# Mutating a nanobody against a Spirochaetales mRNA interferase

The starting design was a 112-residue nanobody that sat against strands and adjoining loops of its target, an mRNA interferase from Spirochaetales.

Target sequence: MMNGEIWWIDFQEPRGSAPAFVRPGIIVQNDELNNSEINTTIVIPITTNCRLADYKGNVFLDKSETKLLKDSVALCTQITTVDKQALLERNSRMSKNSLNEVYQEVFWSLGN

Starting nanobody: EVQLVESGGGLVQAGGSLRLSCVASGITVISRAMAWYRQPPGNERDWVATILGEWISYADSVKGRFTVSRDNAKNTLYLQMNSLEPEDTATYYCWDPELEIWGQGTLVTVSS

Predicted complex (target, then binder):
């Protein structure tokens, strides 16, 4: 897996509404770490609750960009560390523009 | 409008078998990721199984007895339930993690 890819991820725990252990997420960890022996990677979860796009810390994702069935939202305030084994299947790769927008919101969420 | 419709539930004796179906409508193919959940009477919904492409995972309580499959031509997800026990009594739901929708559920009652 590589930075900027969207993967289907086994989160092991429900997040948000009804239990959804398997959900899409964006790989945001540096590729030097992704290619290392470290067992974890850092991801941003994705939801189809597009009402959340209006809140600071969230990024709207057009379905044509993500190759998912619906428009969605990256939850950049919910940065999450997962086991690399939890990465089940690659879905797609973010465009540079959308990925940069995600990084801006992640940096903001971290106090920058 | 996308809907998930479960069917195939009913009353069955312990040790028996049932095959549940979940038909998606409003889309031309079932999602790559689908899940089965169940809600025993008076309890919360429990995860049963997830299918993502060719990857399949089961809850420990059903492993070896339940099998998930799909037929993309019929836009249908299946749950084959063998060696049923009274503890399998529940309303069974299919869940689409990409669309974040539930079906209406189908009741399975296992009598001793």
């Amino acid at each position: 897996m590589m930075n900027g890819e969207i993967w289907w991820i086994d989160f092991q725990e429900p997040r948000g509404s009804a239990p959804a252990f398997v959900r899409p997420g964006i790989i945001v960890q540096n590729d030097e770490l992704n290619n290392s022996e470290i067992n974890t990677t850092i991801v941003i979860p994705i939801t189809t609750n597009c009402r959340l796009a209006d809140y600071k810390g969230n990024v709207f994702l057009d379905k044509s960009e993500t190759k998912l069935l619906k428009d969605s939202v990256a939850l950049c305030t919910q940065i999450t560390t997962v086991d690399k084994q939890a990465l089940l299947e690659r879905n797609s790769r973010m465009s540079k523009n959308s990925l940069n927008e995600v990084y801006q919101e992640v940096f903001w969420s971290l106090g920058n | 409008e996308v809907q998930l419709v479960e069917s195939g539930g009913g009353l069955v004796q312990a040790g028996g078998s049932l095959r549940l179906s979940c038909v998606a409508s409003g889309i031309t193919v079932i999602s790559r990721a689908m899940a089965w959940y169940r809600q025993p009477p008076g309890n919360e919904r429990d995860w049963v199984a997830t299918i993502l492409g060719e990857w399949i995972s089961y809850a420990d309580s059903v492993k070896g007895r339940f099998t998930v499959s799909r037929d993309n031509a019929k836009n249908t997800l299946y749950l084959q339930m063998n060696s049923l026990e009274p503890e399998d009594t529940a309303t069974y739901y299919c869940w689409d993690p990409e669309l974040e929708i539930w079906g209406q559920g189908t009741l399975v009652t296992v009598s001793s």

All structures and binding effects described here were calculated, not measured. Residues are numbered sequentially along each chain, without an antibody numbering scheme.

On the strands, target W8 was surrounded by binder A33 from CDR1, L52 from CDR2, and P97 and E98 from CDR3. Binder L52 and W55 covered target L88, binder T50 met target V22, and binder R32 formed a salt bridge with target E89. CDR3 also lay along the target loop L68–K70, while binder framework residue Y37 rested on target F21.

Each design was made from, and compared with, the parent sequence, meaning the best nanobody so far.

## S31W + L52Y

In CDR1, S31 only grazed target L69, whereas L52 in CDR2 lay against target W8, L88 and E89. Both became large aromatic residues. The predicted effect was negative, and no reliable pose emerged. The rings may have crowded the interface, although neither mutation could be blamed individually.

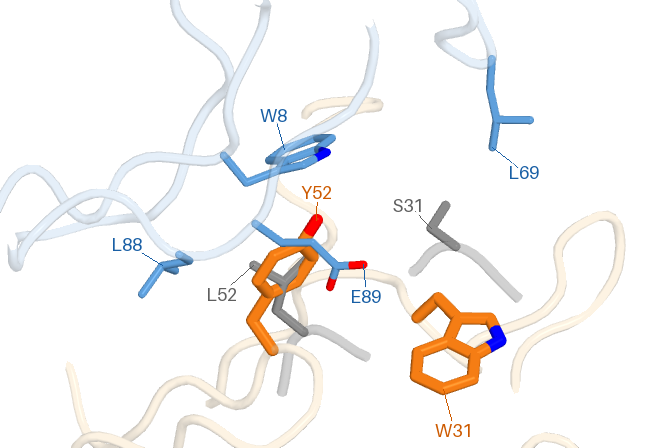
S31W and L52Y are shown near target W8, L69, L88 and E89, with old side chains gray, new ones orange and target residues blue. The close-ups each come from a single predicted structure, whose polar contacts are dashed; the text counts only contacts that most of the models share.

## R32D + L99K

This design reversed the charge of R32, the CDR1 partner of target E89, and put lysine in place of CDR3 residue L99, which leaned on target K70. The calculation disfavored the pair and left its placement uncertain. Repulsion was a plausible cause, since the original pose would set aspartate near glutamate and lysine near lysine.

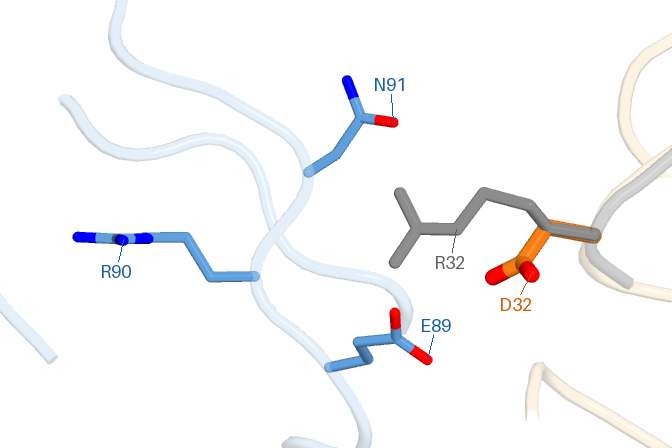
R32D is overlaid on the parent pose beside target E89, R90 and N91.

## S31M + A33V

Within CDR1, methionine replaced S31 at the fringe of target L69, and valine replaced A33 against target W8. Together they were predicted to be deleterious. The model offered no dependable contacts to show whether the longer chain, the branched one or both were responsible.

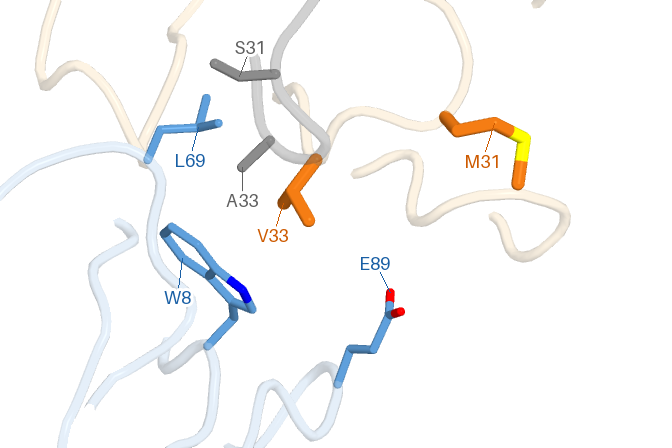
S31M and A33V appear with target W8, L69 and E89.

## S31D + W55Y

Binder S31, beside target L69, became aspartate, and W55, the CDR2 ring covering target L88, became tyrosine. The combination was predicted to be about neutral.

The nanobody shifted, bringing its I27 against target L69. Binder D31 found no lasting partner, while Y55 stayed on target L88 and hydrogen-bonded to target D10. Tyrosine apparently preserved the aromatic packing, but the added contacts brought no clear net gain, and the parent sequence was retained.

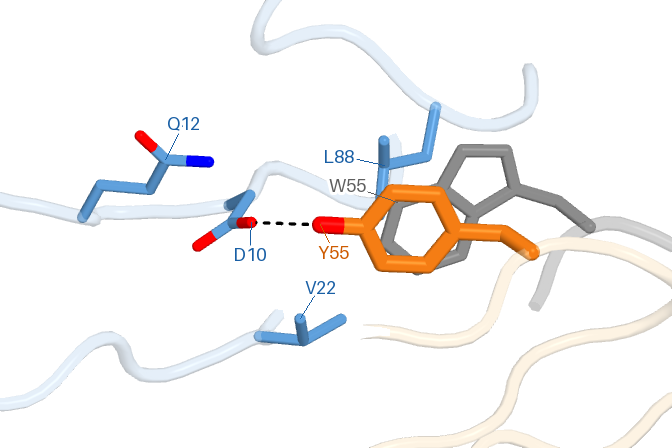
W55Y is shown among target D10, Q12, V22 and L88.

## S31L

Here S31 alone was changed, offering a hydrophobic leucine where serine had brushed target L69. This mutation was disfavored by the calculation. No trustworthy complex resulted, suggesting that proximity to a target leucine was not enough to make this a useful hydrophobic site.

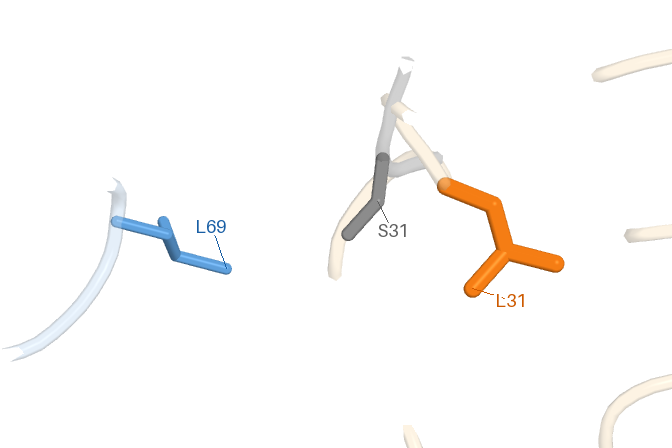
S31L is drawn next to target L69.

## S31G

Glycine removed the same serine side chain from its place near target L69. The predicted effect was negative, with the binding geometry unresolved. Since serine had made so little contact, added flexibility in CDR1 was a possible explanation.

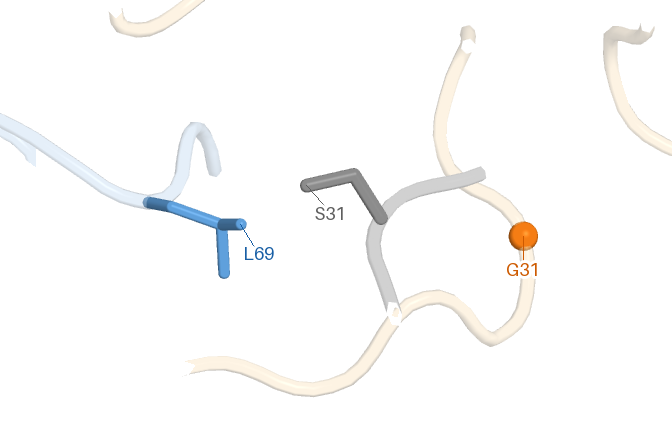
S31G is superimposed on the parent pose near target L69.

## P97Y + E100Y

Both mutations put tyrosine into CDR3. Binder P97 had rested on target W8, and E100 had formed a salt bridge with target R23 and hydrogen bonds to target T47 and the T48 backbone. The design was predicted to be deleterious and could not be placed reliably. Losing proline's rigidity or glutamate's charge could have contributed, as could the added bulk.

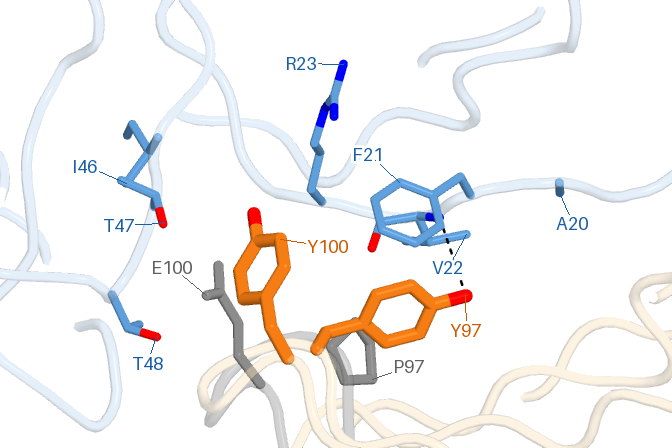
P97Y and E100Y are shown with target A20–R23 and I46–T48.

## S31D + E100L

Aspartate replaced S31 near target L69, and leucine replaced E100, the CDR3 partner of target R23, T47 and T48. The calculation disfavored this design, for which it found no convincing pose. Because S31D had been tolerated alongside W55Y, suspicion fell on E100L, whose side chain could form neither a salt bridge nor hydrogen bonds, but it was not tested alone.

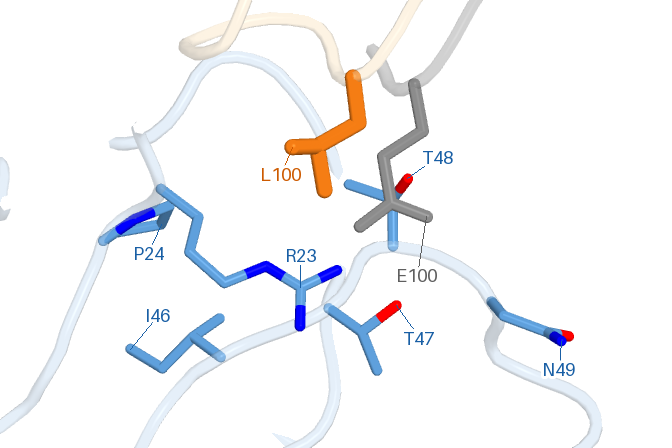
E100L appears beside target R23, P24 and I46–N49.

## S31R + R32K

In CDR1, S31, which skimmed target L69, became arginine, while R32, paired with target E89, became lysine. The predicted effect was positive.

Binder R31 took over the salt bridge to target E89, and K32 settled against target L69. Binder W55 also gained contacts with target D10 and V22. The arrangement probably suited both partners, with arginine reaching the carboxylate and lysine's hydrocarbon stem meeting the leucine. Both mutations entered the parent sequence.

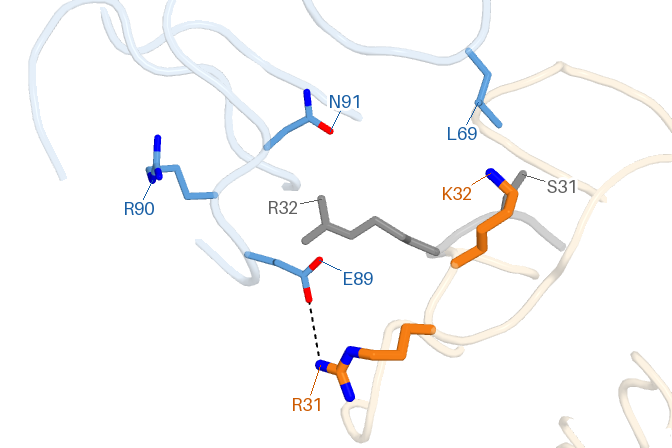
S31R and R32K are shown with target L69, E89, R90 and N91.

## V29I + R31G

Isoleucine replaced V29, a CDR1 residue with no persistent target contact, and glycine replaced R31, now paired with target E89. The pair was predicted to be deleterious. No pose was well defined, but glycine could not have kept the salt bridge, a likely cost whatever V29I contributed.

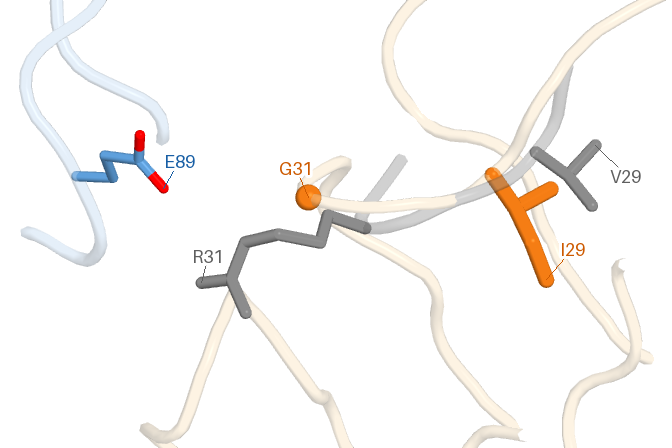
V29I and R31G are drawn with target E89.

## T50R + L52I

In CDR2, T50 on target V22 became arginine, and L52, against target W8, L88 and E89, became isoleucine. This design was strongly disfavored by the calculation, and its orientation was left in doubt. A long, charged side chain may have fitted poorly on this largely hydrophobic patch, though isoleucine's different branching could also have mattered.

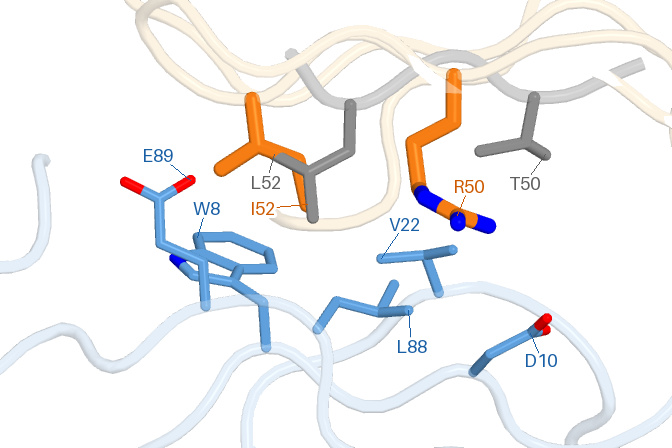
T50R and L52I appear among target W8, D10, V22, L88 and E89.

## I27Y + A33P

Tyrosine replaced I27, which lightly touched target L69, and proline replaced A33 on target W8. These CDR1 mutations had a negative predicted effect. Without a credible model of the complex, contacts could not explain the result or separate the two changes.

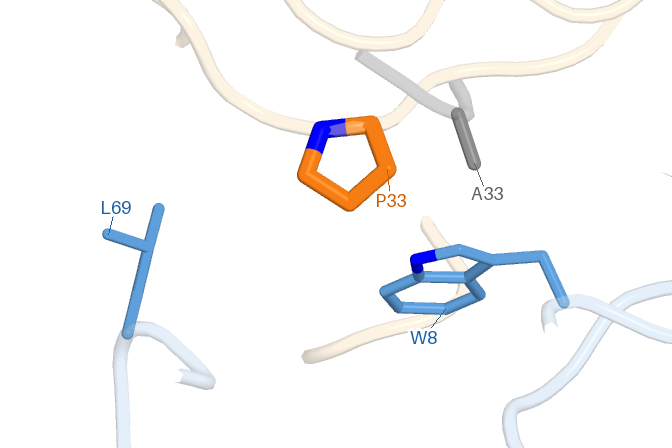
A33P is shown near target W8 and L69.

## E98K + L99Y

In CDR3, E98 lay against target W8, L68 and L69 and hydrogen-bonded to the L69 backbone. Its neighbor L99 touched target L69 and K70, with its own backbone hydrogen-bonded to K70. Changing them to lysine and tyrosine was predicted to be strongly deleterious. No settled pose remained, perhaps because charge reversal and a bulky ring together spoiled the close fit along the target loop.

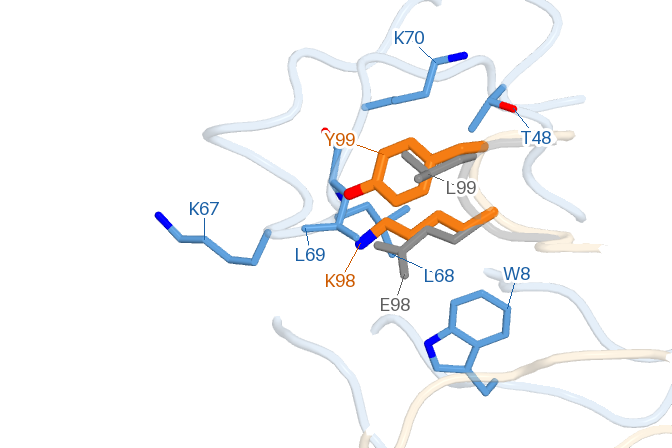
E98K and L99Y are overlaid on the parent pose with target W8, T48 and K67–K70.

## P97I + E98D

Binder P97, now only in marginal contact with target W8 and V22, became isoleucine. Binder E98, bonded to the target L69 backbone, was shortened to aspartate. The predicted effect was strongly negative, and the new contacts could not be assigned. Keeping the charge was therefore insufficient in this pair; glutamate's reach, proline's constraint on CDR3 or both probably mattered.

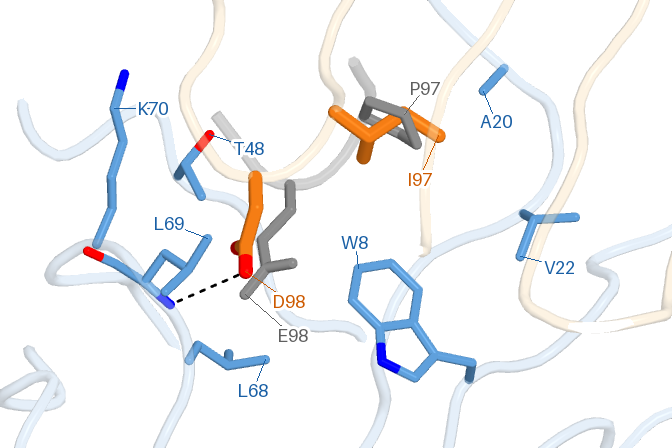
P97I and E98D are drawn with target W8, A20, V22, T48 and L68–K70.

## A33P + L52V

Proline replaced A33 on target W8, and the smaller valine replaced L52 on target W8, L88 and E89. The calculation favored this combination.

Binder P33 remained on target W8, while V52 met target W8, V22 and L88. Binder R31 added packing against target E89, although T50 lost its contact with target V22. Enlarging one residue while trimming the other may have improved the fit around the tryptophan. A33P had been disfavored alongside I27Y, a reminder that a paired result cannot judge either member alone. Both A33P and L52V were carried forward.

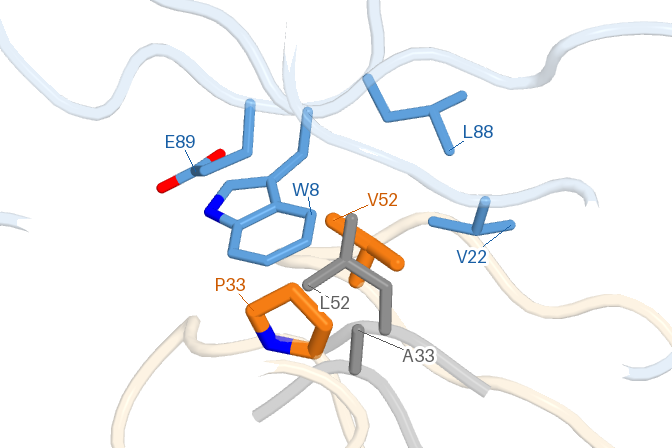
A33P and L52V appear with target W8, V22, L88 and E89.

## S57K

Binder S57 in CDR2 had no consistent contact with the target. Its replacement by lysine was predicted to be beneficial.

Binder K57 hydrogen-bonded to the backbone of target G16 and A18, probably because lysine could reach loop carbonyls that serine could not. Packing also appeared between binder P33 and target V22, binder W55 and target A20, and binder D60 and target S17, while binder E100 lost its hydrogen bond to target T48. The gain could be assigned to this single mutation, which joined the parent sequence.

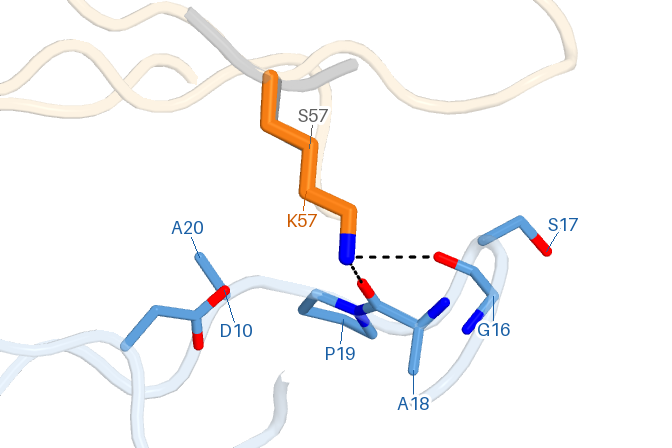
S57K is shown beside target D10 and G16–A20.

## P33F + K57R

Phenylalanine replaced P33, which sat on target W8 and V22, and arginine replaced K57, which held the backbone of target G16 and A18. The calculation strongly disfavored the result.

In a shifted pose, binder F33 touched target W8 and E89, and R57 formed a salt bridge with target D10 in place of the loop hydrogen bonds. Binder R31 lost both its packing and its salt bridge with target E89, and V52 left target W8. The larger side chains seemed to have gained contacts at the expense of more useful ones.

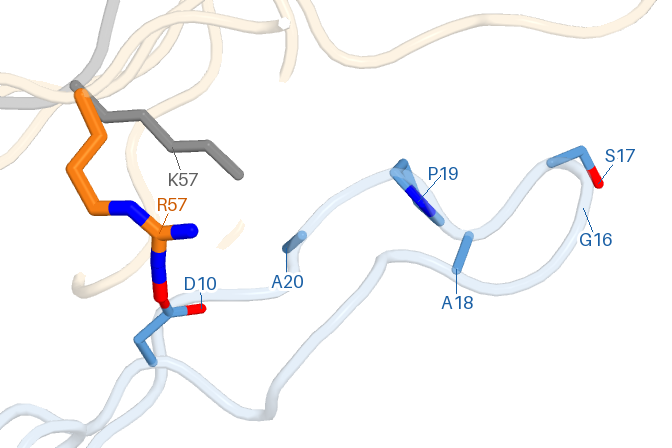
K57R is drawn with target D10 and G16–A20.

## The best design and what the target favors

The best design carried S31R + R32K + A33P + L52V + S57K. The calculation favored it strongly over the start, although its predicted interface was only moderately confident.

Final sequence: EVQLVESGGGLVQAGGSLRLSCVASGITVIRKPMAWYRQPPGNERDWVATIVGEWIKYADSVKGRFTVSRDNAKNTLYLQMNSLEPEDTATYYCWDPELEIWGQGTLVTVSS

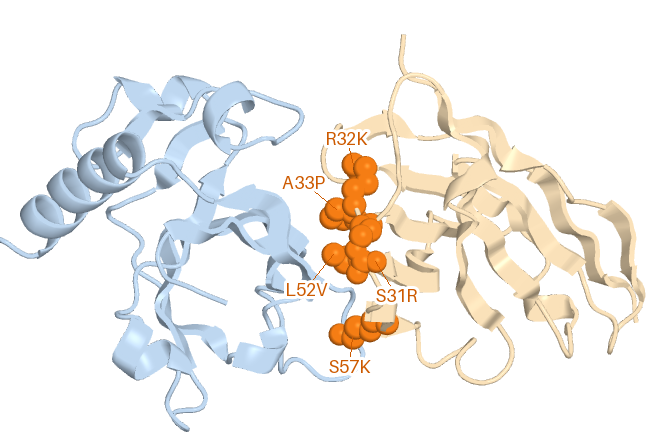
The final complex is shown with the target pale blue, the binder pale orange and side chains that differ from the start as orange spheres.

The predictions favored compact nonpolar residues, binder P33 and V52, over the patch formed by target W8, V22 and L88. An aromatic ring at binder position 55 also covered target L88. Around this center they favored long, basic side chains, with binder R31 reaching target E89 and K57 reaching the backbone of target G16 and A18. Binder framework residues W47 and D60 added packing along target S17–P19. In CDR3, they favored keeping E98 against target W8 and the L69 backbone, and L99 against target L69 and K70.

The changes to avoid, inferred mostly from paired mutations, were large rings at binder positions 33 and 52, arginine at 50, an acid at 32, hydrophobic residues or glycine at 31, and the tested substitutions across binder P97–E100. Overall, the calculation preferred a snug hydrophobic center bordered by polar side chains long enough to reach their partners.